Researcher: The target is a response regulator from Parasphingorhabdus sp.

Target sequence: MSWYESMRVLIVEDELLVAMEMESILQSNGIAVSGCASNIAEAQDIVQERECNFALVDINLADGDSGLSLASWLAEQNIPSLHVSGNCPADRDATSAVGCLRKPFSPGDLIGSLKAVQAVLVDTSPKTLPSGLALF

Starting minibinder: SLLAKIQDMYAVFQRFIAMYLQQSKDPKITIRKIRAMLRAARIDIRQAGRRDRELSKKEAKALAEEQFQIHKAKADSVIDALQQ

Modelled complex:
Amino acid sequence: MSWYESMRVLIVEDELLVAMEMESILQSNGIAVSGCASNIAEAQDIVQERECNFALVDINLADGDSGLSLASWLAEQNIPSLHVSGNCPADRDATSAVGCLRKPFSPGDLIGSLKAVQAVLVDTSPKTLPSGLALF
Amino acid sequence: SLLAKIQDMYAVFQRFIAMYLQQSKDPKITIRKIRAMLRAARIDIRQAGRRDRELSKKEAKALAEEQFQIHKAKADSVIDALQQ
């Protein structure tokens, strides 16, 4: 019914405060969070153990891990992703993610970005885009 | 810079506190969340210090600890007010 009720979102972010902020924003808006991971290995474990149908993925992860590589792997698992990063790629061909939301973001920017992405995923046109969101 | 990164982390922390103060009617839940955020902040700030390449390791550690204590004191004041 509502665009958010079927979402099961994985959060991948190595800064714990940002991960907690994103989780809190999603939960306050009725969006289920499948888990939070700080690196690729944790993200992959969560995907294997729990239902995830979307992911928020920081590009620059700890210890040489790359959010670009993780987005490619998630796409192979049929899990679309959106980057949330201070360093969004200019080239849409650099990533398998559907877009990038630039940090810093407001709670409204995060929720509006998910709504826009959901519209694109079901082949409709999003009505508005937050200014920090790029769709690929 | 390390200082700028820590200031950005604290901006996230302050937004988080403000959001919970607006949304929650139960001060015990709010205090629990603030304490969890302090634990996460200490981890994040220490990690930023370790990854810094501009300052010496000793200077980065000292700056990180100094900044954490400043922001912890502000959070502790909020906790104290909620416990009254």
């Amino acid at each position: 019914m509502s665009w958010y009720e079927s979402m099961r979102v994985l959060i991948v972010e190595d800064e714990l405060l940002v991960a907690m902020e994103m989780e809190s924003i999603l939960q306050s808006n009725g969006i289920a969070v499948s888990g939070c991971a700080s690196n690729i290995a944790e993200a992959q474990d969560i995907v294997q153990e729990r239902e995830c149908n979307f992911a928020l993925v920081d590009i620059n992860l700890a210890d040489g891990d790359s959010g670009l590589s993780l987005a490619s792997w998630l796409a192979e698992q049929n899990i679309p992703s959106l980057h949330v990063s201070g360093n969004c790629p200019a080239d849409r061909d650099a990533t398998s993610a559907v877009g990038c939301l630039r940090k810093p973001f407001s709670p409204g920017d995060l929720i509006g970005s998910l709504k826009a992405v959901q519209a694109v995923l079901v082949d409709t046109s999003p009505k508005t885009l937050p200014s920090g969101l790029a769709l690929f | 810079s390390l200082l700028a990164k820590i200031q950005d982390m604290y901006a996230v922390f302050q937004r988080f506190i403000a959001m919970y103060l607006q949304q929650s009617k139960d001060p015990k839940i709010t205090i629990r969340k603030i304490r969890a955020m302090l634990r996460a902040a200490r981890i994040d700030i220490r990690q930023a210090g370790r990854r810094d390449r501009e300052l010496s390791k000793k200077e980065a550690k000292a700056l990180a600890e100094e900044q954490f204590q400043i922001h912890k004191a502000k959070a502790d004041s909020v906790i104290d007010a909620l416990q009254q």

Modeller: Every structure and outcome here is computed, so each verdict rests on a prediction and none on a measurement.

Researcher: The first step pairs F13M with M37F. F13, on the binder's first helix, rests against target L17, and M37, on the second, against target M20. Does the pair reduce predicted affinity?

Modeller: Yes, predicted affinity decreases, so the start remains the working design. M13 has no stable contact, while F37 touches target L17 and M20. The cost could come from losing the ring at 13, adding bulk at 37, or both.

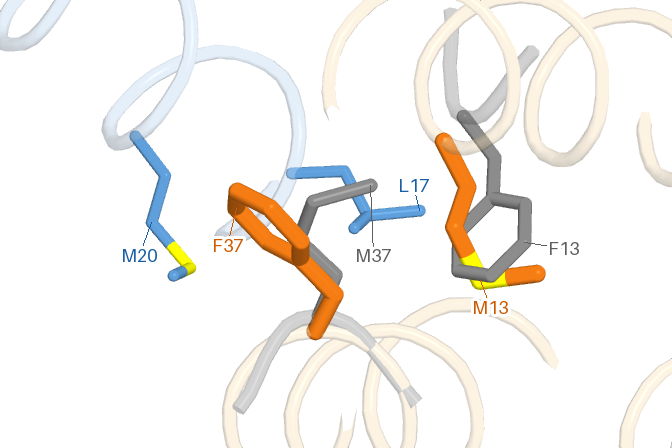
F13M and M37F beside target L17 and M20, with old side chains gray, new ones orange and target residues blue. In every panel, a dashed line is a polar contact in that particular model; the description keeps to bonds found in a majority of the models.

Researcher: Binder Q23 grazes target S28. Binder D44 lies against target E15 and L16 and hydrogen-bonds to the backbone of L16 and L17. How do Q23H and D44V rate together: helpful, harmful or neutral?

Modeller: They hurt badly in the prediction and are dropped. No reliable bound arrangement emerges. Valine's side chain cannot accept hydrogen bonds, which makes D44V the likelier cause, though the histidine may contribute.

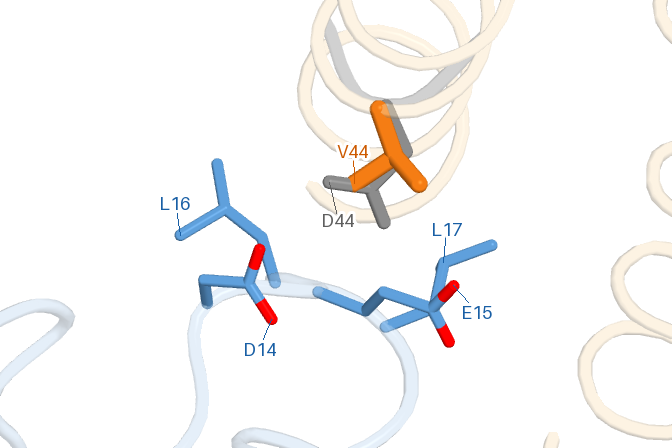
D44V overlaid on the earlier pose, near target D14, E15, L16 and L17.

Researcher: Binder Y20 hydrogen-bonds to target S24, and binder D44 holds that same stretch of backbone. Does Y20R with D44T raise, lower or preserve predicted binding?

Modeller: It lowers predicted binding sharply, and neither is kept. The binder cannot be placed with confidence. Threonine is polar but lacks aspartate's charge and reach, while arginine puts a flexible cation where a ring was. Either could be responsible.

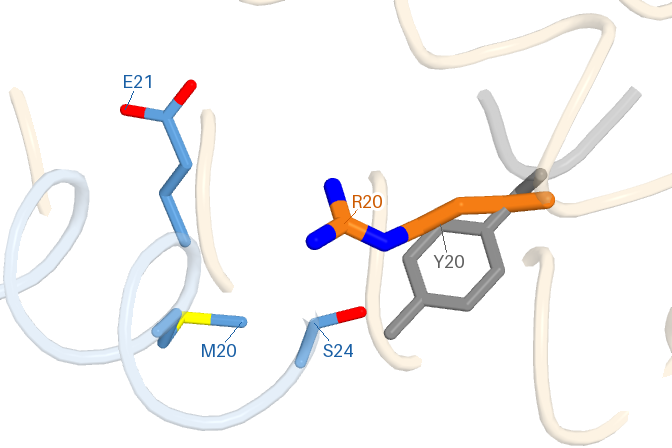
Y20R overlaid on the earlier pose, near target M20, E21 and S24.

Researcher: F16, on the binder's first helix, presses against target M20, E21 and S24. Suppose someone swaps in F16A. Is that an upgrade?

Modeller: Yes, a large predicted upgrade, and F16A enters the working design. Alanine makes no lasting contact itself, but binder V12 now reaches target V18, binder M37 reaches target L17, and binder Q23 hydrogen-bonds to target S28. The ring probably keeps its neighbours from settling onto the target, so a residue can make contacts and still be in the way.

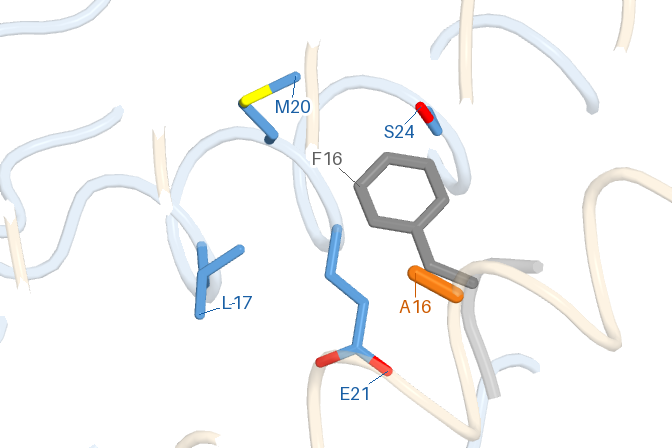
F16A with target L17, M20, E21 and S24.

Researcher: Binder V12, a turn earlier, sits against target L17, V18 and E21. Does V12R reduce modelled affinity?

Modeller: Yes, modelled affinity falls, and valine stays. Arginine touches target V18 and E21 but forms no salt bridge, and both it and binder M37 lose touch with target L17. A compact nonpolar side chain seems to suit this spot better, despite the nearby acid.

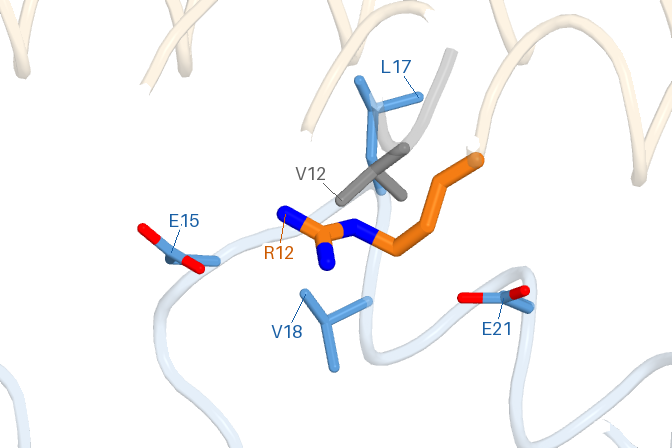
V12R with target E15, L17, V18 and E21.

Researcher: A41, on the binder's second helix, touches target L17. Does A41F help, hurt or make no difference?

Modeller: It is predicted to hurt, so alanine is retained. Phenylalanine still meets only target L17. The ring gains no new partner and may be awkward to accommodate, though the contacts alone don't explain the loss.

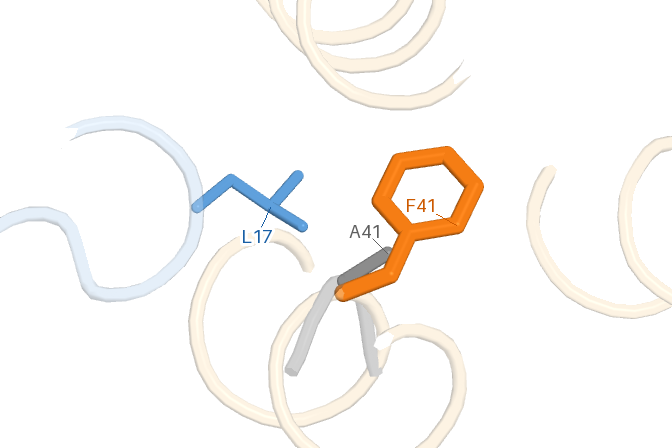
A41F with target L17.

Researcher: Binder A36 only brushes target M20. Does A36K raise, lower or preserve binding?

Modeller: It preserves predicted binding, and the working design is unchanged. Lysine lies against target M20, presumably using the nonpolar part of its chain, but this extra contact at the edge brings no clear benefit.

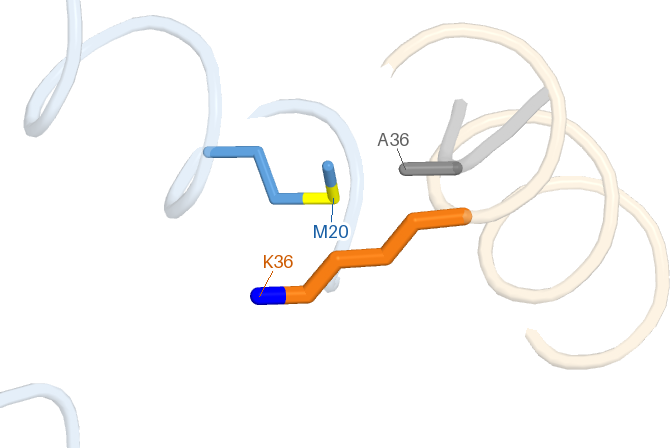
A36K with target M20.

Researcher: Q23, on the binder's first helix, hydrogen-bonds to target S28. Would Q23N be an upgrade?

Modeller: No, the prediction is more of a wash, and glutamine stays. Asparagine keeps the bond to target S28, although binder M37 loses its contact with target L17. Either amide appears able to serve the serine.

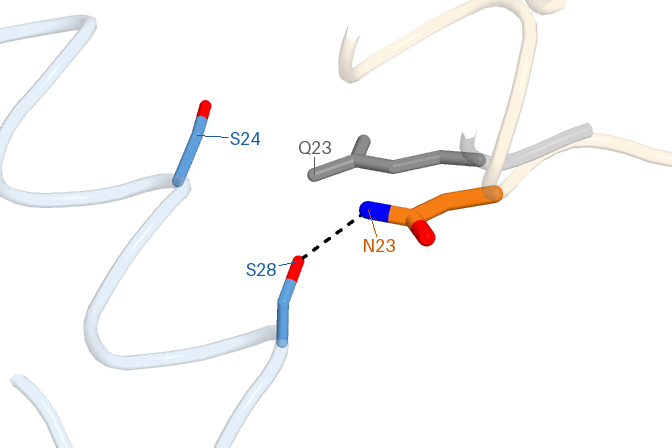
Q23N with target S24 and S28.

Researcher: A40, on the binder's second helix, nestles against target L16. Does A40V reduce affinity?

Modeller: Yes, computed affinity drops steeply, and the replacement is rejected. There is no dependable pose to inspect. Alanine probably fits where the two proteins approach too closely for anything larger, and valine's branching is also less favorable in a helix.

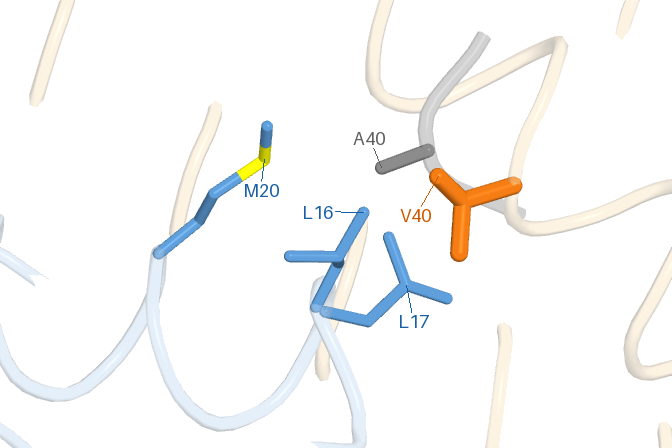
A40V with target L16, L17 and M20.

Researcher: Binder M37 lies across target L17 and M20. How does M37L rate: helpful, harmful or neutral?

Modeller: It helps predicted binding and joins F16A in the working design. Leucine touches the same target residues, and binder Q23 gains a hydrogen bond to target S24. Being less flexible than methionine, leucine may cover this nonpolar patch with less loss of freedom and seat the binder a little differently.

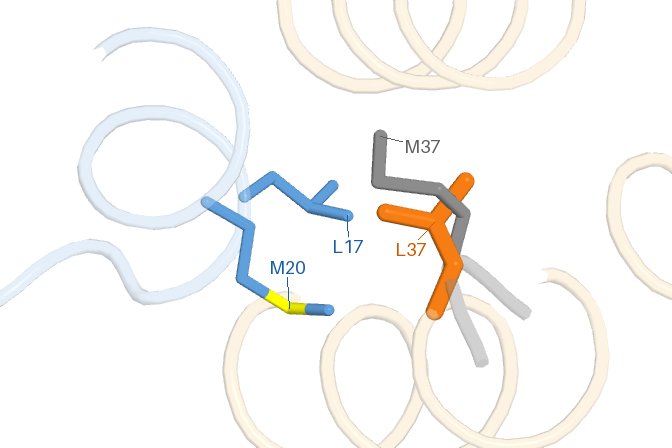
M37L with target L17 and M20.

Researcher: With leucine now beside it, binder A36 still just skims target M20. Does A36K raise, lower or preserve binding in this setting?

Modeller: It preserves modelled binding again and is not carried forward. Lysine once more rests on target M20. Two similar results suggest that this position tolerates a longer side chain without gaining from it.

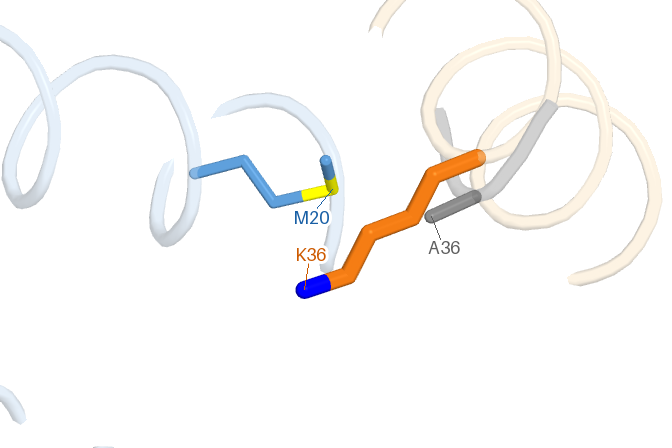
A36K beside target M20.

Researcher: Binder D44 still contacts target E15 and L16 and bonds to the backbone of L16 and L17. Suppose D44F goes in alone. Is that an upgrade?

Modeller: No, a severe predicted downgrade, with no convincing placement of the binder. Aspartate stays. Its carboxylate probably caps the exposed backbone NH groups at the start of the target helix, which a bulky nonpolar ring cannot do. That also fits the earlier pairs containing valine and threonine here.

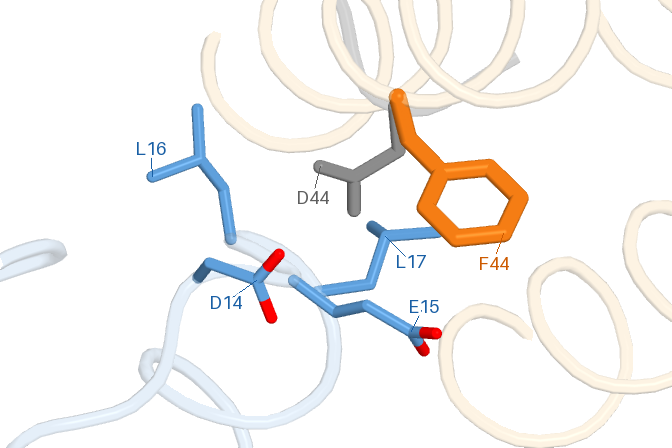
D44F overlaid on the earlier pose, near target D14, E15, L16 and L17.

Researcher: On the binder's first helix, M19 contacts target E21, S24 and I25, while binder Y20 now only grazes target M20 and S24. Does M19L with Y20F raise, lower or preserve binding?

Modeller: It raises predicted binding, and both enter the working design. L19 settles on target I25 alone, and F20 brushes target S24. Binder Q23 adds a hydrogen bond to the backbone of target S24 and closer contact with S28. This end of the helix may sit more snugly, but the gain can't be assigned to either replacement separately.

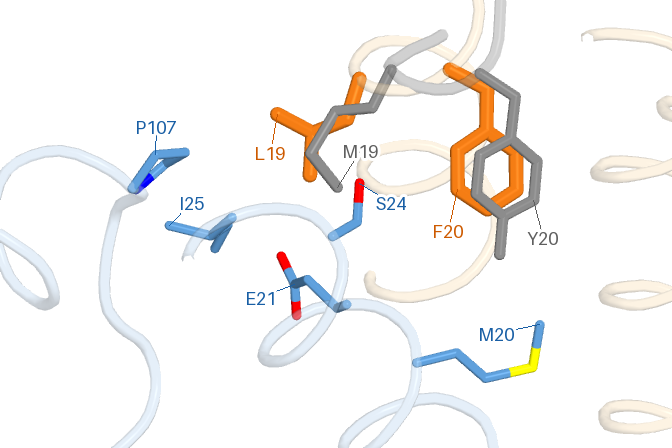
M19L and Y20F with target M20, E21, S24, I25 and P107.

Researcher: Binder V12 meets target L17, V18 and E21, and binder L37 meets target L17 and M20. Does V12W with L37V reduce affinity?

Modeller: Yes, expected affinity falls greatly, and both are discarded. The bound arrangement is too uncertain to read. Tryptophan may crowd one side of target L17 while the shorter valine withdraws from the other, but this step cannot separate those effects.

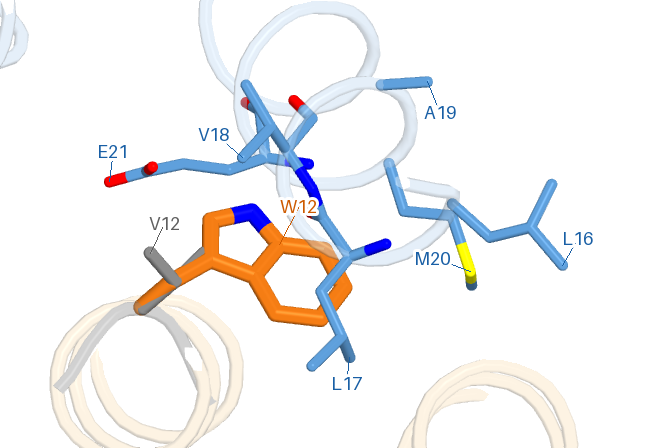
V12W overlaid on the earlier pose, near target L16 through E21.

Researcher: Binder Q23 hydrogen-bonds to target S24 and S28, and binder A40 abuts target L16. Do Q23F and A40T together help, hurt or change nothing?

Modeller: They hurt predicted binding heavily, leaving no trustworthy pose, and the working design stands. Phenylalanine cannot make glutamine's hydrogen bonds, and threonine is branched like the valine that fares poorly at 40. Either could be enough.

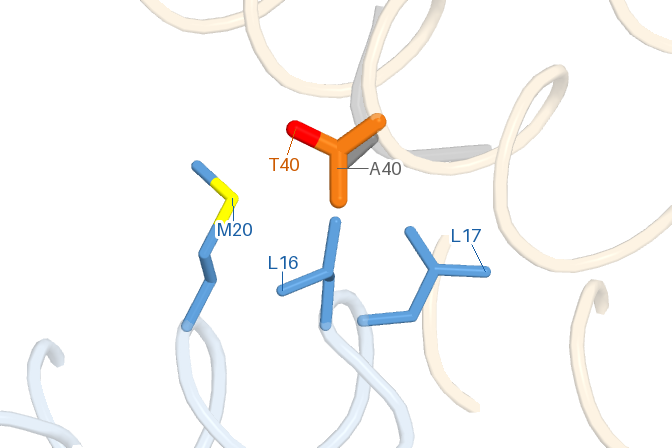
A40T overlaid on the earlier pose, near target L16, L17 and M20.

Researcher: Binder F20 makes only glancing contact with target S24. Does F20H raise, lower or preserve binding?

Modeller: It lowers computed binding, so phenylalanine stays. Histidine grazes target S24 too, but binder L19 loses target I25, and binder Q23 loses its bonds to target S24. The larger, less polar ring may help position those neighbours while contributing little contact itself.

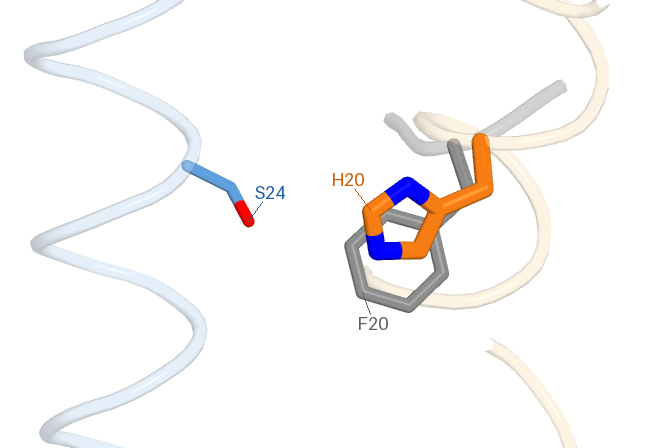
F20H with target S24.

Researcher: Binder L19 leans on target I25, and binder L37 on target L17 and M20. Would swapping in L19K and L37A be an upgrade?

Modeller: No, a major predicted downgrade, and neither is adopted. The binder has no well-defined position on the target. Lysine brings a charge toward a nonpolar partner and alanine removes most of leucine's surface, so both plausibly weaken hydrophobic packing, in unknown shares.

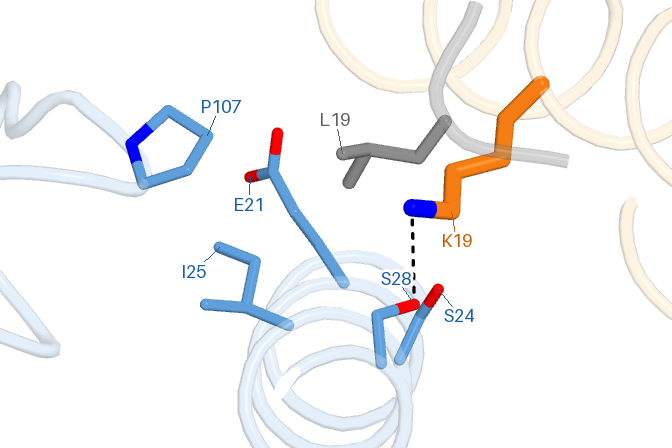
L19K overlaid on the earlier pose, near target E21, S24, I25, S28 and P107.

Researcher: Which design ranks best overall?

Modeller: The one carrying F16A, M19L, Y20F and M37L. It is predicted to bind far better than the start, and its interface is modelled with confidence.

Its sequence: SLLAKIQDMYAVFQRAIALFLQQSKDPKITIRKIRALLRAARIDIRQAGRRDRELSKKEAKALAEEQFQIHKAKADSVIDALQQ

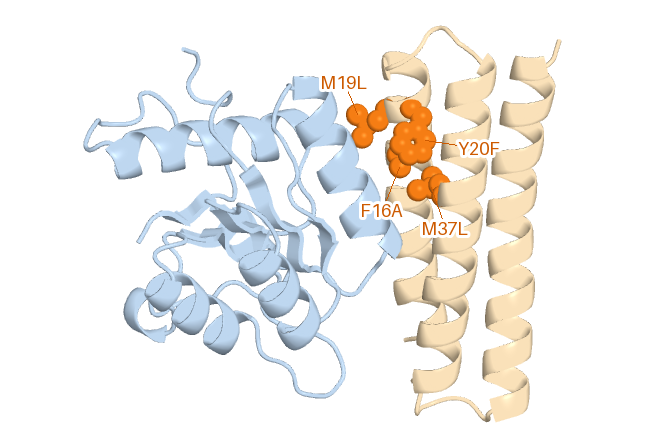
The whole final complex, with the target pale blue, the binder pale orange and side chains that differ from the start as orange spheres.

Researcher: What does this target want from a binder?

Modeller: The predictions favor two helices laying modestly sized nonpolar side chains over target L16, L17, V18, M20 and I25. On the binder, that means valine at 12, leucine at 37, and alanine at 16, 40 and 41, where space appears limited. Leucine at 19 and phenylalanine at 20 are favored as a pair. Binder F13 and I43 also cover target L17 and L16 respectively, though no step isolates their contributions.

Polar contacts flank that patch. At one end, the predictions strongly favor aspartate at binder 44, bonded to the backbone of target L16 and L17. At the other, an amide at binder 23 bonds to target S28, and in the best design the glutamine reaches target S24 too. Binder R15 forms a salt bridge with target E21, and binder R51 with target D14 and D63, but neither arginine is varied, so their worth is untested.

The predictions disfavor added bulk at binder 16, 40 and 41, arginine at 12, histidine at 20, and every variant that gives up D44. Shrinking L37 is suspect, although it appears only alongside other replacements. Extra contact alone is a poor guide: lysine at 36 adds some for no clear gain, while removing the ring at 16 gives the largest predicted improvement of any step.